Side chain edits in a minibinder against catechol 2,3-dioxygenase

The surface this binder covers on catechol 2,3-dioxygenase, from Pseudomonadota, has a mixed character. One helix presents tryptophan, methionine and leucine beside an arginine, then runs through a glycine-rich loop into a strand with accessible backbone groups. Nearby, another helix displays a row of arginines. The binder is a 63-residue miniprotein that meets this surface with a helix, a loop and parts of its strands.

Target sequence: MFAHVQIGASDLRRMCVFYDRVLVHFGLERAAPLDAAGPAGIIWRVPARRWPQFVIGAPFDGGEATVGHGTQVSFLAAERPVVDAAWRAAMLNGGVDQGQPGLRLRYAPDFYAAYCLDPEGHKLCFVHTREVLG

Starting binder: GEETTSPVKDEKSAKRLVKFYKDAKKNGEKAYDEDDNPLDPIPKIKKNKDGSISVVVTFRKIK

Folding the sequences together gives this model.
Amino acid sequence: MFAHVQIGASDLRRMCVFYDRVLVHFGLERAAPLDAAGPAGIIWRVPARRWPQFVIGAPFDGGEATVGHGTQVSFLAAERPVVDAAWRAAMLNGGVDQGQPGLRLRYAPDFYAAYCLDPEGHKLCFVHTREVLG
Amino acid sequence: GEETTSPVKDEKSAKRLVKFYKDAKKNGEKAYDEDDNPLDPIPKIKKNKDGSISVVVTFRKIK
């Protein structure tokens, strides 16, 4: 499986407000900055586990972060109300709506998802489906 | 304050999103800036020149 996913961020403080309030619905909490290898990065993970991680950080070359066209990070929700809660948190904390919670039957009969952009324009999906959990 | 612009597919979707923000305020659900100051979301519907519709939300500090 994935060890981590990293996206670029230019305004780490603003991005931390957004991700702290969204990722808690997936059991992910911001880790203490114990590892200082390389440029400053902010990590969310399950508190009892080091991996997997969601990471934001400034690009290593010191340039501005960019959004990868056509990329998307999807977070797996344990149940449909978690999709709703994450989407609400995103909308209240600087996210841009890209698809309100609902079924997406094209992918699976029970594929319940919502989509947004984070404050810097990275596309996210919050999804519940038994096919991914199985 | 901060501002977001969400594209929506039609006027019904725009009104639903506006209602979401109005209901959140009515229910005491607050946004916060990076200094933990509470913000009110202020939604409005915008008709774009190409005929598409967006919802613009301004987040203003609560006094």

Nothing here is measured: the structures are predictions, and every binding outcome is inferred from them.

In the starting design, binder L17, F20 and Y21 in the first helix, together with F59 in the third strand, cover the patch formed by target W87, M91 and L92. The binder's first strand brings T4 and S6 to the stretch from target G94 to D97. Binder E2, E29, D35 and D36 form salt bridges with target R14, R88, R13 and R21, respectively. All edits are to the binder, and each mutant is made from and compared with the working design, meaning the best one so far.

The first mutant, E2Q+E29L, is predicted to impair binding. Both edits remove a negative charge that pairs with a target arginine, R14 for binder E2 and R88 for binder E29. Neither glutamine nor leucine can make a salt bridge, but the mutant has no reliable placement on the target, so its new contacts are unknown. The loss cannot be assigned to either edit.

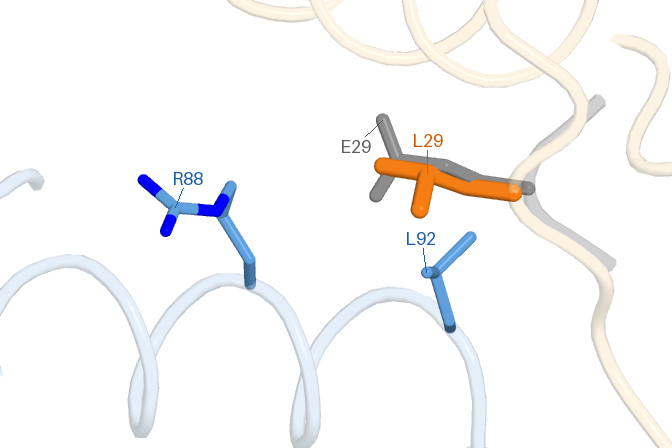
E29L beside target R88 and L92, with the old side chain in gray, the new one in orange and target residues in blue. Throughout, dashed lines are the polar contacts of just the one model drawn; the text goes by what most predictions agree on, which may be fewer bonds.

E29P is predicted to impair binding severely. The pairing with target R88 is again impossible, and the model cannot settle on how the binder sits. Proline also restricts the backbone and removes its amide hydrogen, so the damage may come from a distorted binder loop more than from the missing charge.

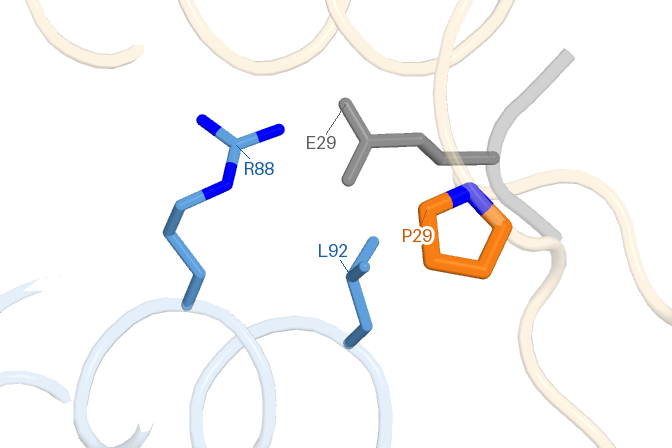
E29P overlaid on the earlier design's pose, with target R88 and L92.

For F20L+F59Y, the prediction is a large impairment of binding. In the working design, binder F20 lies against target W87, R88, M91 and L92, and binder F59 also leans on L92. Leucine offers less surface than the ring it replaces, while tyrosine brings a hydroxyl toward a nonpolar contact. Either could spoil the fit, and the modelled complex is too uncertain to say which does.

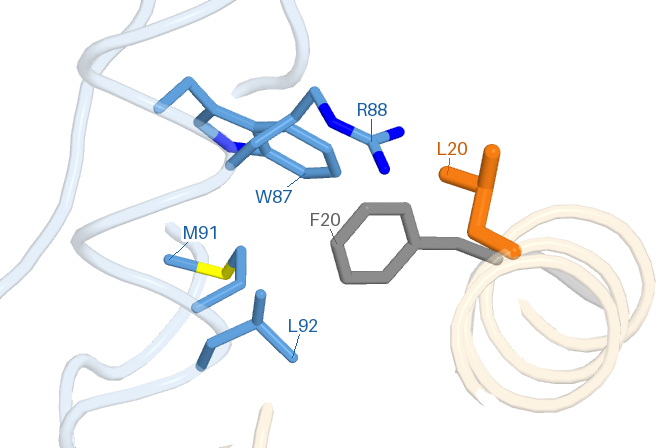
F20L placed on the earlier design's pose, among target W87, R88, M91 and L92.

The mutant F20W+A31K is also predicted to impair binding greatly. Tryptophan may be too bulky for the space binder F20 fills, and lysine puts a long, charged chain where binder A31 only grazes target L92. With no trustworthy pose and both edits made together, these remain possibilities.

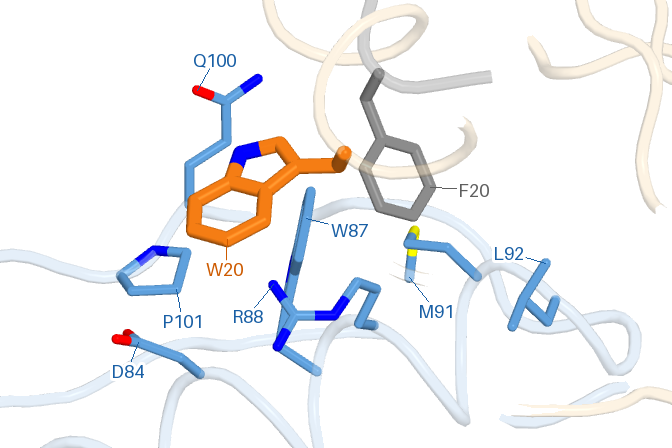
F20W with target D84, W87, R88, M91, L92, Q100 and P101.

A31D alone is predicted to impair binding heavily. Although the alanine makes only glancing contact with target L92, this replacement leaves the binder without a dependable pose. L92 sits at the C-terminal end of a target helix, where backbone carbonyls tend to be exposed, and a carboxylate is plausibly a poor neighbour for them. A position with little contact can still be very selective.

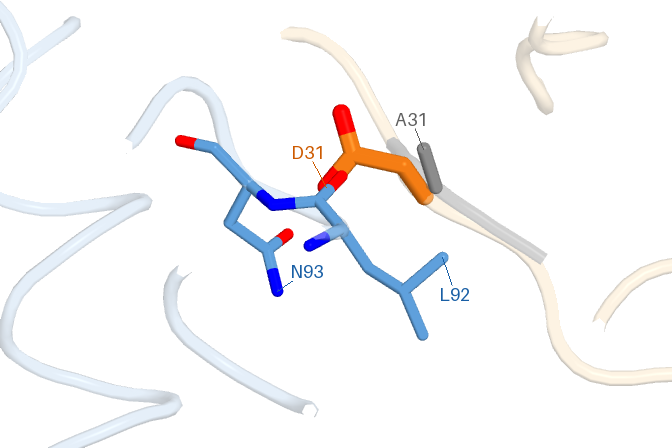
A31D superimposed on the earlier design's pose, near target L92 and N93.

With P7A+E29D, predicted binding is essentially unchanged. Binder P7, in the first strand, brushes target V96, D97 and Q98, whereas alanine brushes only D97. The shorter acid at binder position 29 gives up the salt bridge to target R88 and just reaches L92. Unless the edits offset each other, that bridge is dispensable, which suggests the leucine and proline mutants suffer from something beyond its loss. The starting sequence remains the working design.

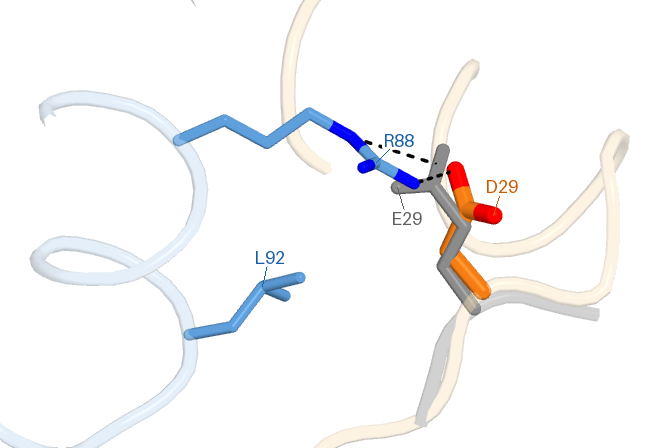
E29D with target R88 and L92.

Next comes E2K, which is predicted to improve binding. The glutamate in the binder's first strand forms a salt bridge with target R14, while the lysine has no persistent target partner. The contacts do not explain the gain, but they do show that a modelled salt bridge need not be worth keeping. E2K joins the working design.

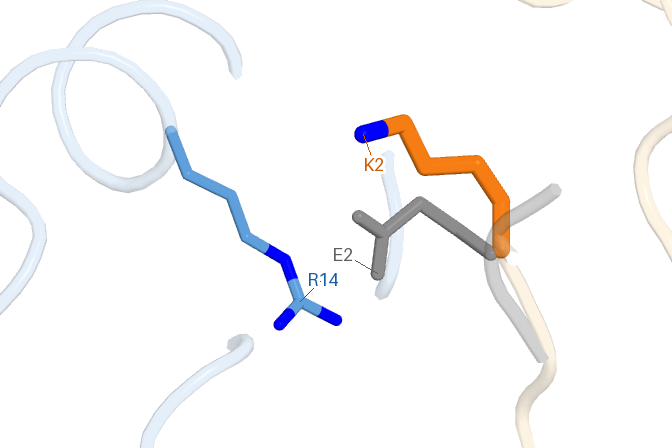
E2K and target R14.

S6K is predicted to impair binding sharply. Binder S6 rests against target D97 and hydrogen bonds to its backbone, whereas lysine bonds to the backbone of target G95. The change spreads: binder T4 leaves target G94 and V96, binder R16 loses a hydrogen bond it has been making to target Q100, and binder Y32 gains a backbone hydrogen bond with target N93. The long side chain probably cannot fit where serine does and shifts the strand along the target.

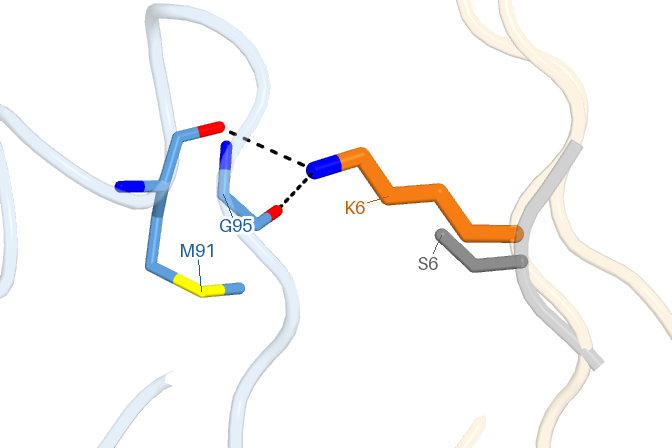
S6K with target M91 and G95, the old binder overlaid on the new pose.

The edit A31S is predicted to improve binding. Where alanine only skims target L92, serine hydrogen bonds to that residue's backbone. It adds a hydroxyl with very little bulk, and that hydroxyl can donate to a carbonyl at the end of a helix. A charged aspartate cannot, which may explain why these small polar residues fare so differently here. The working design now carries E2K+A31S.

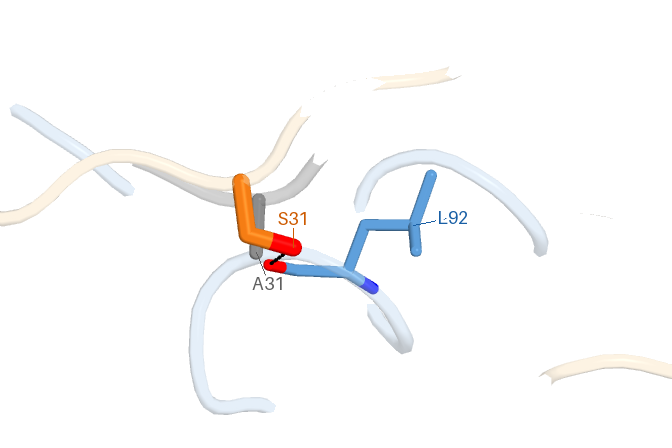
A31S next to target L92.

V8A+D36E brings a predicted improvement in binding. Both positions lie in binder loops, and neither holds a consistent target contact before or after the change. The starting salt bridge between binder D36 and target R21 is already absent from the working design, and glutamate does not restore it. The contacts offer no explanation, and neither edit can be credited alone. Both are carried forward.

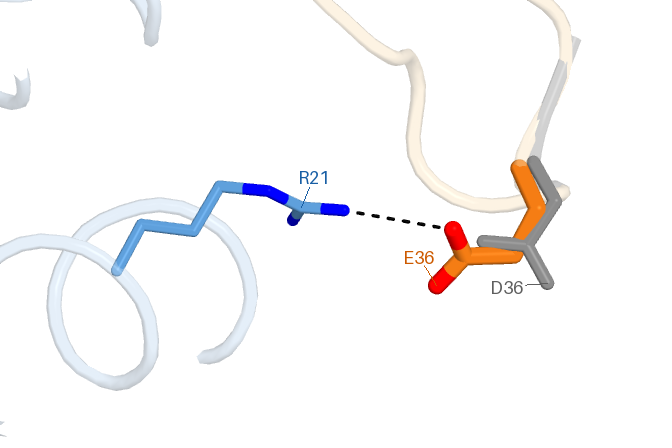
D36E with target R21.

S6N+T58V leaves predicted binding about where it is. Asparagine at binder position 6 keeps both the contact with target D97 and the hydrogen bond to its backbone, and it also lies against target V96. Unlike lysine, it seems compact enough to do the job of serine. Binder position 58, in the third strand, has no lasting target contact as either residue. Neither edit is kept.

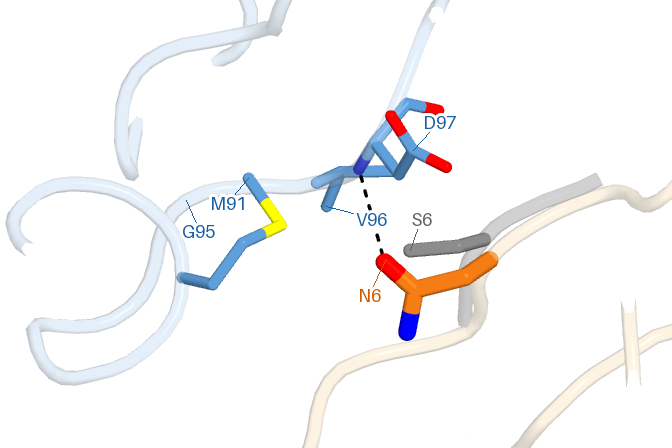
S6N among target M91, G95, V96 and D97.

K2F+T5I is predicted to make little difference to binding. In the current working design, binder K2 sits near the like charge of target R14. Phenylalanine removes that pairing and lies against target R14 and G94, while binder position 5 only grazes target V96 as either threonine or isoleucine. The new contacts look more comfortable, yet the pair yields no gain, perhaps because this end of the strand contributes little through packing. The working design stays as it is.

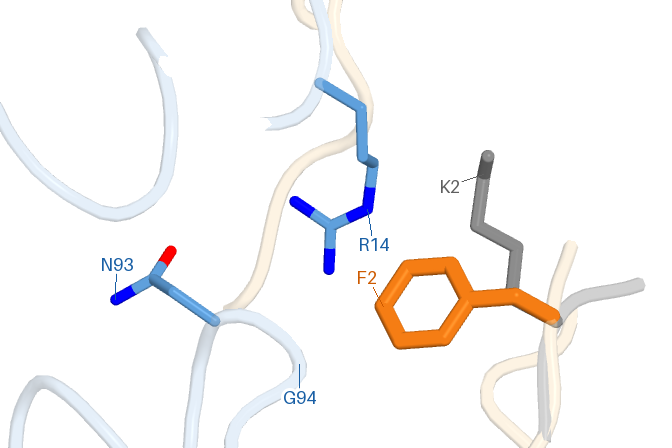
K2F with target R14, N93 and G94.

Under K44R, predicted binding holds steady. This position in the binder's second strand makes no regular contact with the target as lysine or arginine. A swap that preserves charge away from the interface would be expected to do little, and it is not adopted.

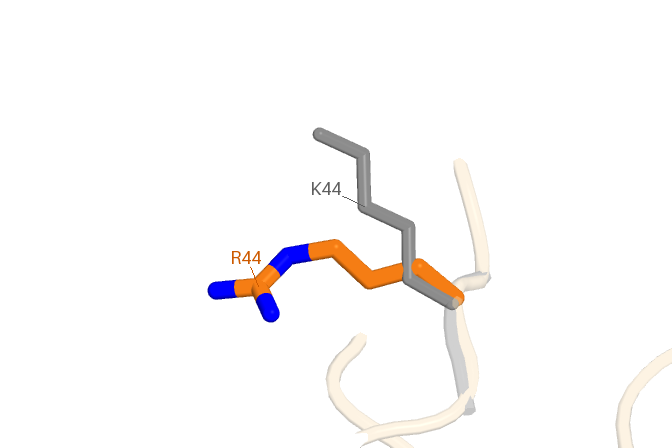
K44R, with no target residue close enough to be drawn.

R16N+S31D is predicted to impair binding by a wide margin. Binder R16, in the first helix, hydrogen bonds to target Q100, which the shorter asparagine hardly reaches. Aspartate at binder position 31 loses the hydrogen bond to the backbone of target L92 and sits against N93. Further along the loop, binder E34 stops packing against target R13 and binder D35 loses its salt bridge to it. Given the A31D result, the aspartate is a reasonable suspect for displacing the loop, though the share due to R16N is unknown.

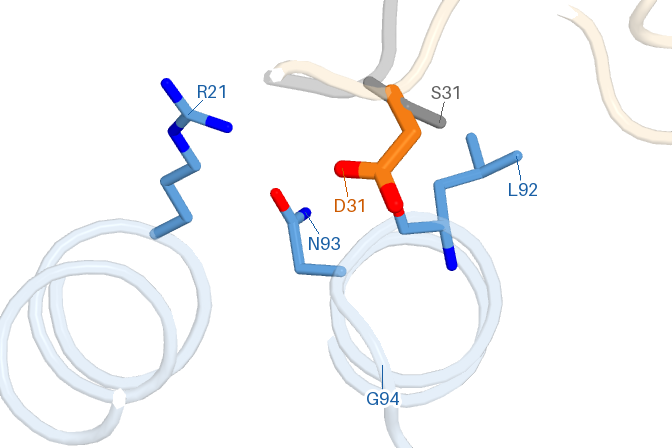
S31D with target R21, L92, N93 and G94.

F59I is predicted to impair binding drastically. The phenylalanine presses on target L92, whereas isoleucine loses that contact and only brushes target G94. Binder T4 also comes off G94. New contacts appear elsewhere: binder S13 hydrogen bonds to target Q100, binder S31 packs against target L92, and binder Y32 makes a backbone hydrogen bond with target R21. They do not compensate. It seems that a shorter, branched side chain cannot replace the reach of the ring, even though it is hydrophobic.

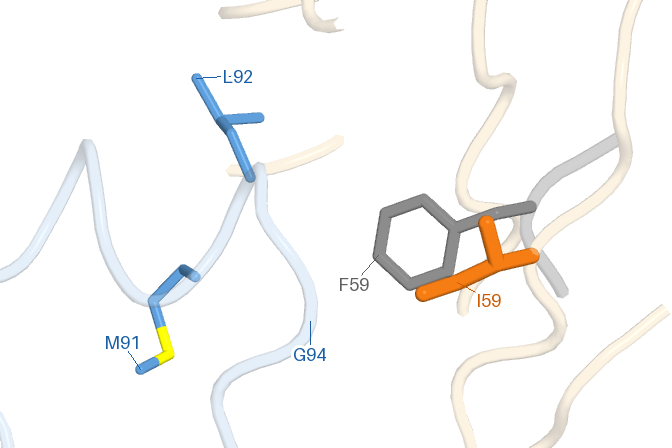
F59I near target M91, L92 and G94.

S6N by itself has no appreciable effect on predicted binding. As it does alongside T58V, asparagine preserves the hydrogen bond to the backbone of target D97 and adds contact with target V96. This supports the idea that keeping the bond matters more than adding surface. Serine stays in the working design.

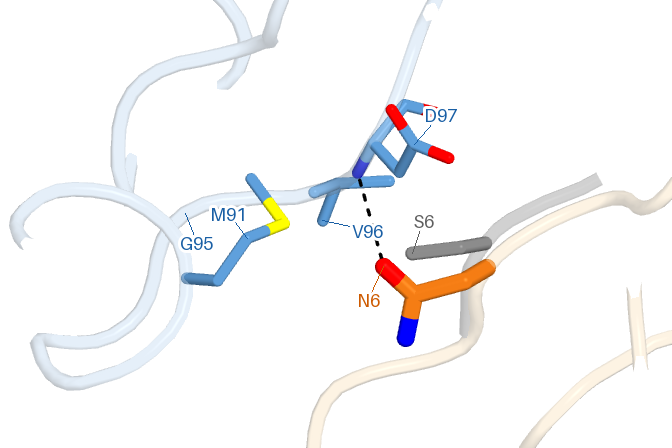
S6N as a single edit, with target M91, G95, V96 and D97.

The best design overall is E2K+V8A+A31S+D36E. Together these edits are predicted to improve binding greatly over the start, and the interface is modelled with confidence.

Final binder: GKETTSPAKDEKSAKRLVKFYKDAKKNGEKSYDEDENPLDPIPKIKKNKDGSISVVVTFRKIK

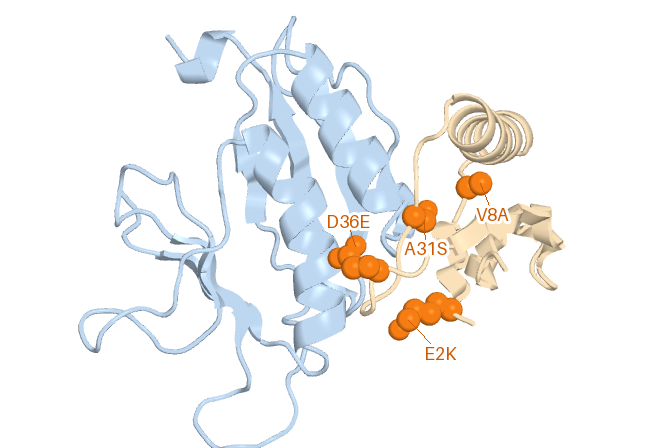
The whole final complex, with the target in pale blue, the binder in pale orange and the side chains that differ from the start as orange spheres.

Against this target, the predictions favor a nonpolar, largely aromatic cover over target W87, M91 and L92, supplied by binder L17, F20, Y21 and F59. The case for phenylalanine is clearest at position 59, which is tested alone. F20 is only changed in pairs, both predicted to impair binding greatly, and the roles of L17 and Y21 rest on their contacts.

Around that patch, the predictions favor compact polar side chains that hydrogen bond to target backbone: serine at binder position 31 for target L92, and serine or asparagine at binder position 6 for target D97. The final design also has binder T4 against target G94 and V96, binder R16 reaching target Q100, and binder E34 and D35 beside target R13, although no mutant isolates their value.

Pairing an acid with every target arginine is not required in these models. Binder position 2 does better with lysine than glutamate despite target R14, and position 29 appears to accept either glutamate or aspartate. The choices to avoid, as predicted, are proline at binder position 29, aspartate at 31, lysine at 6 and isoleucine at 59.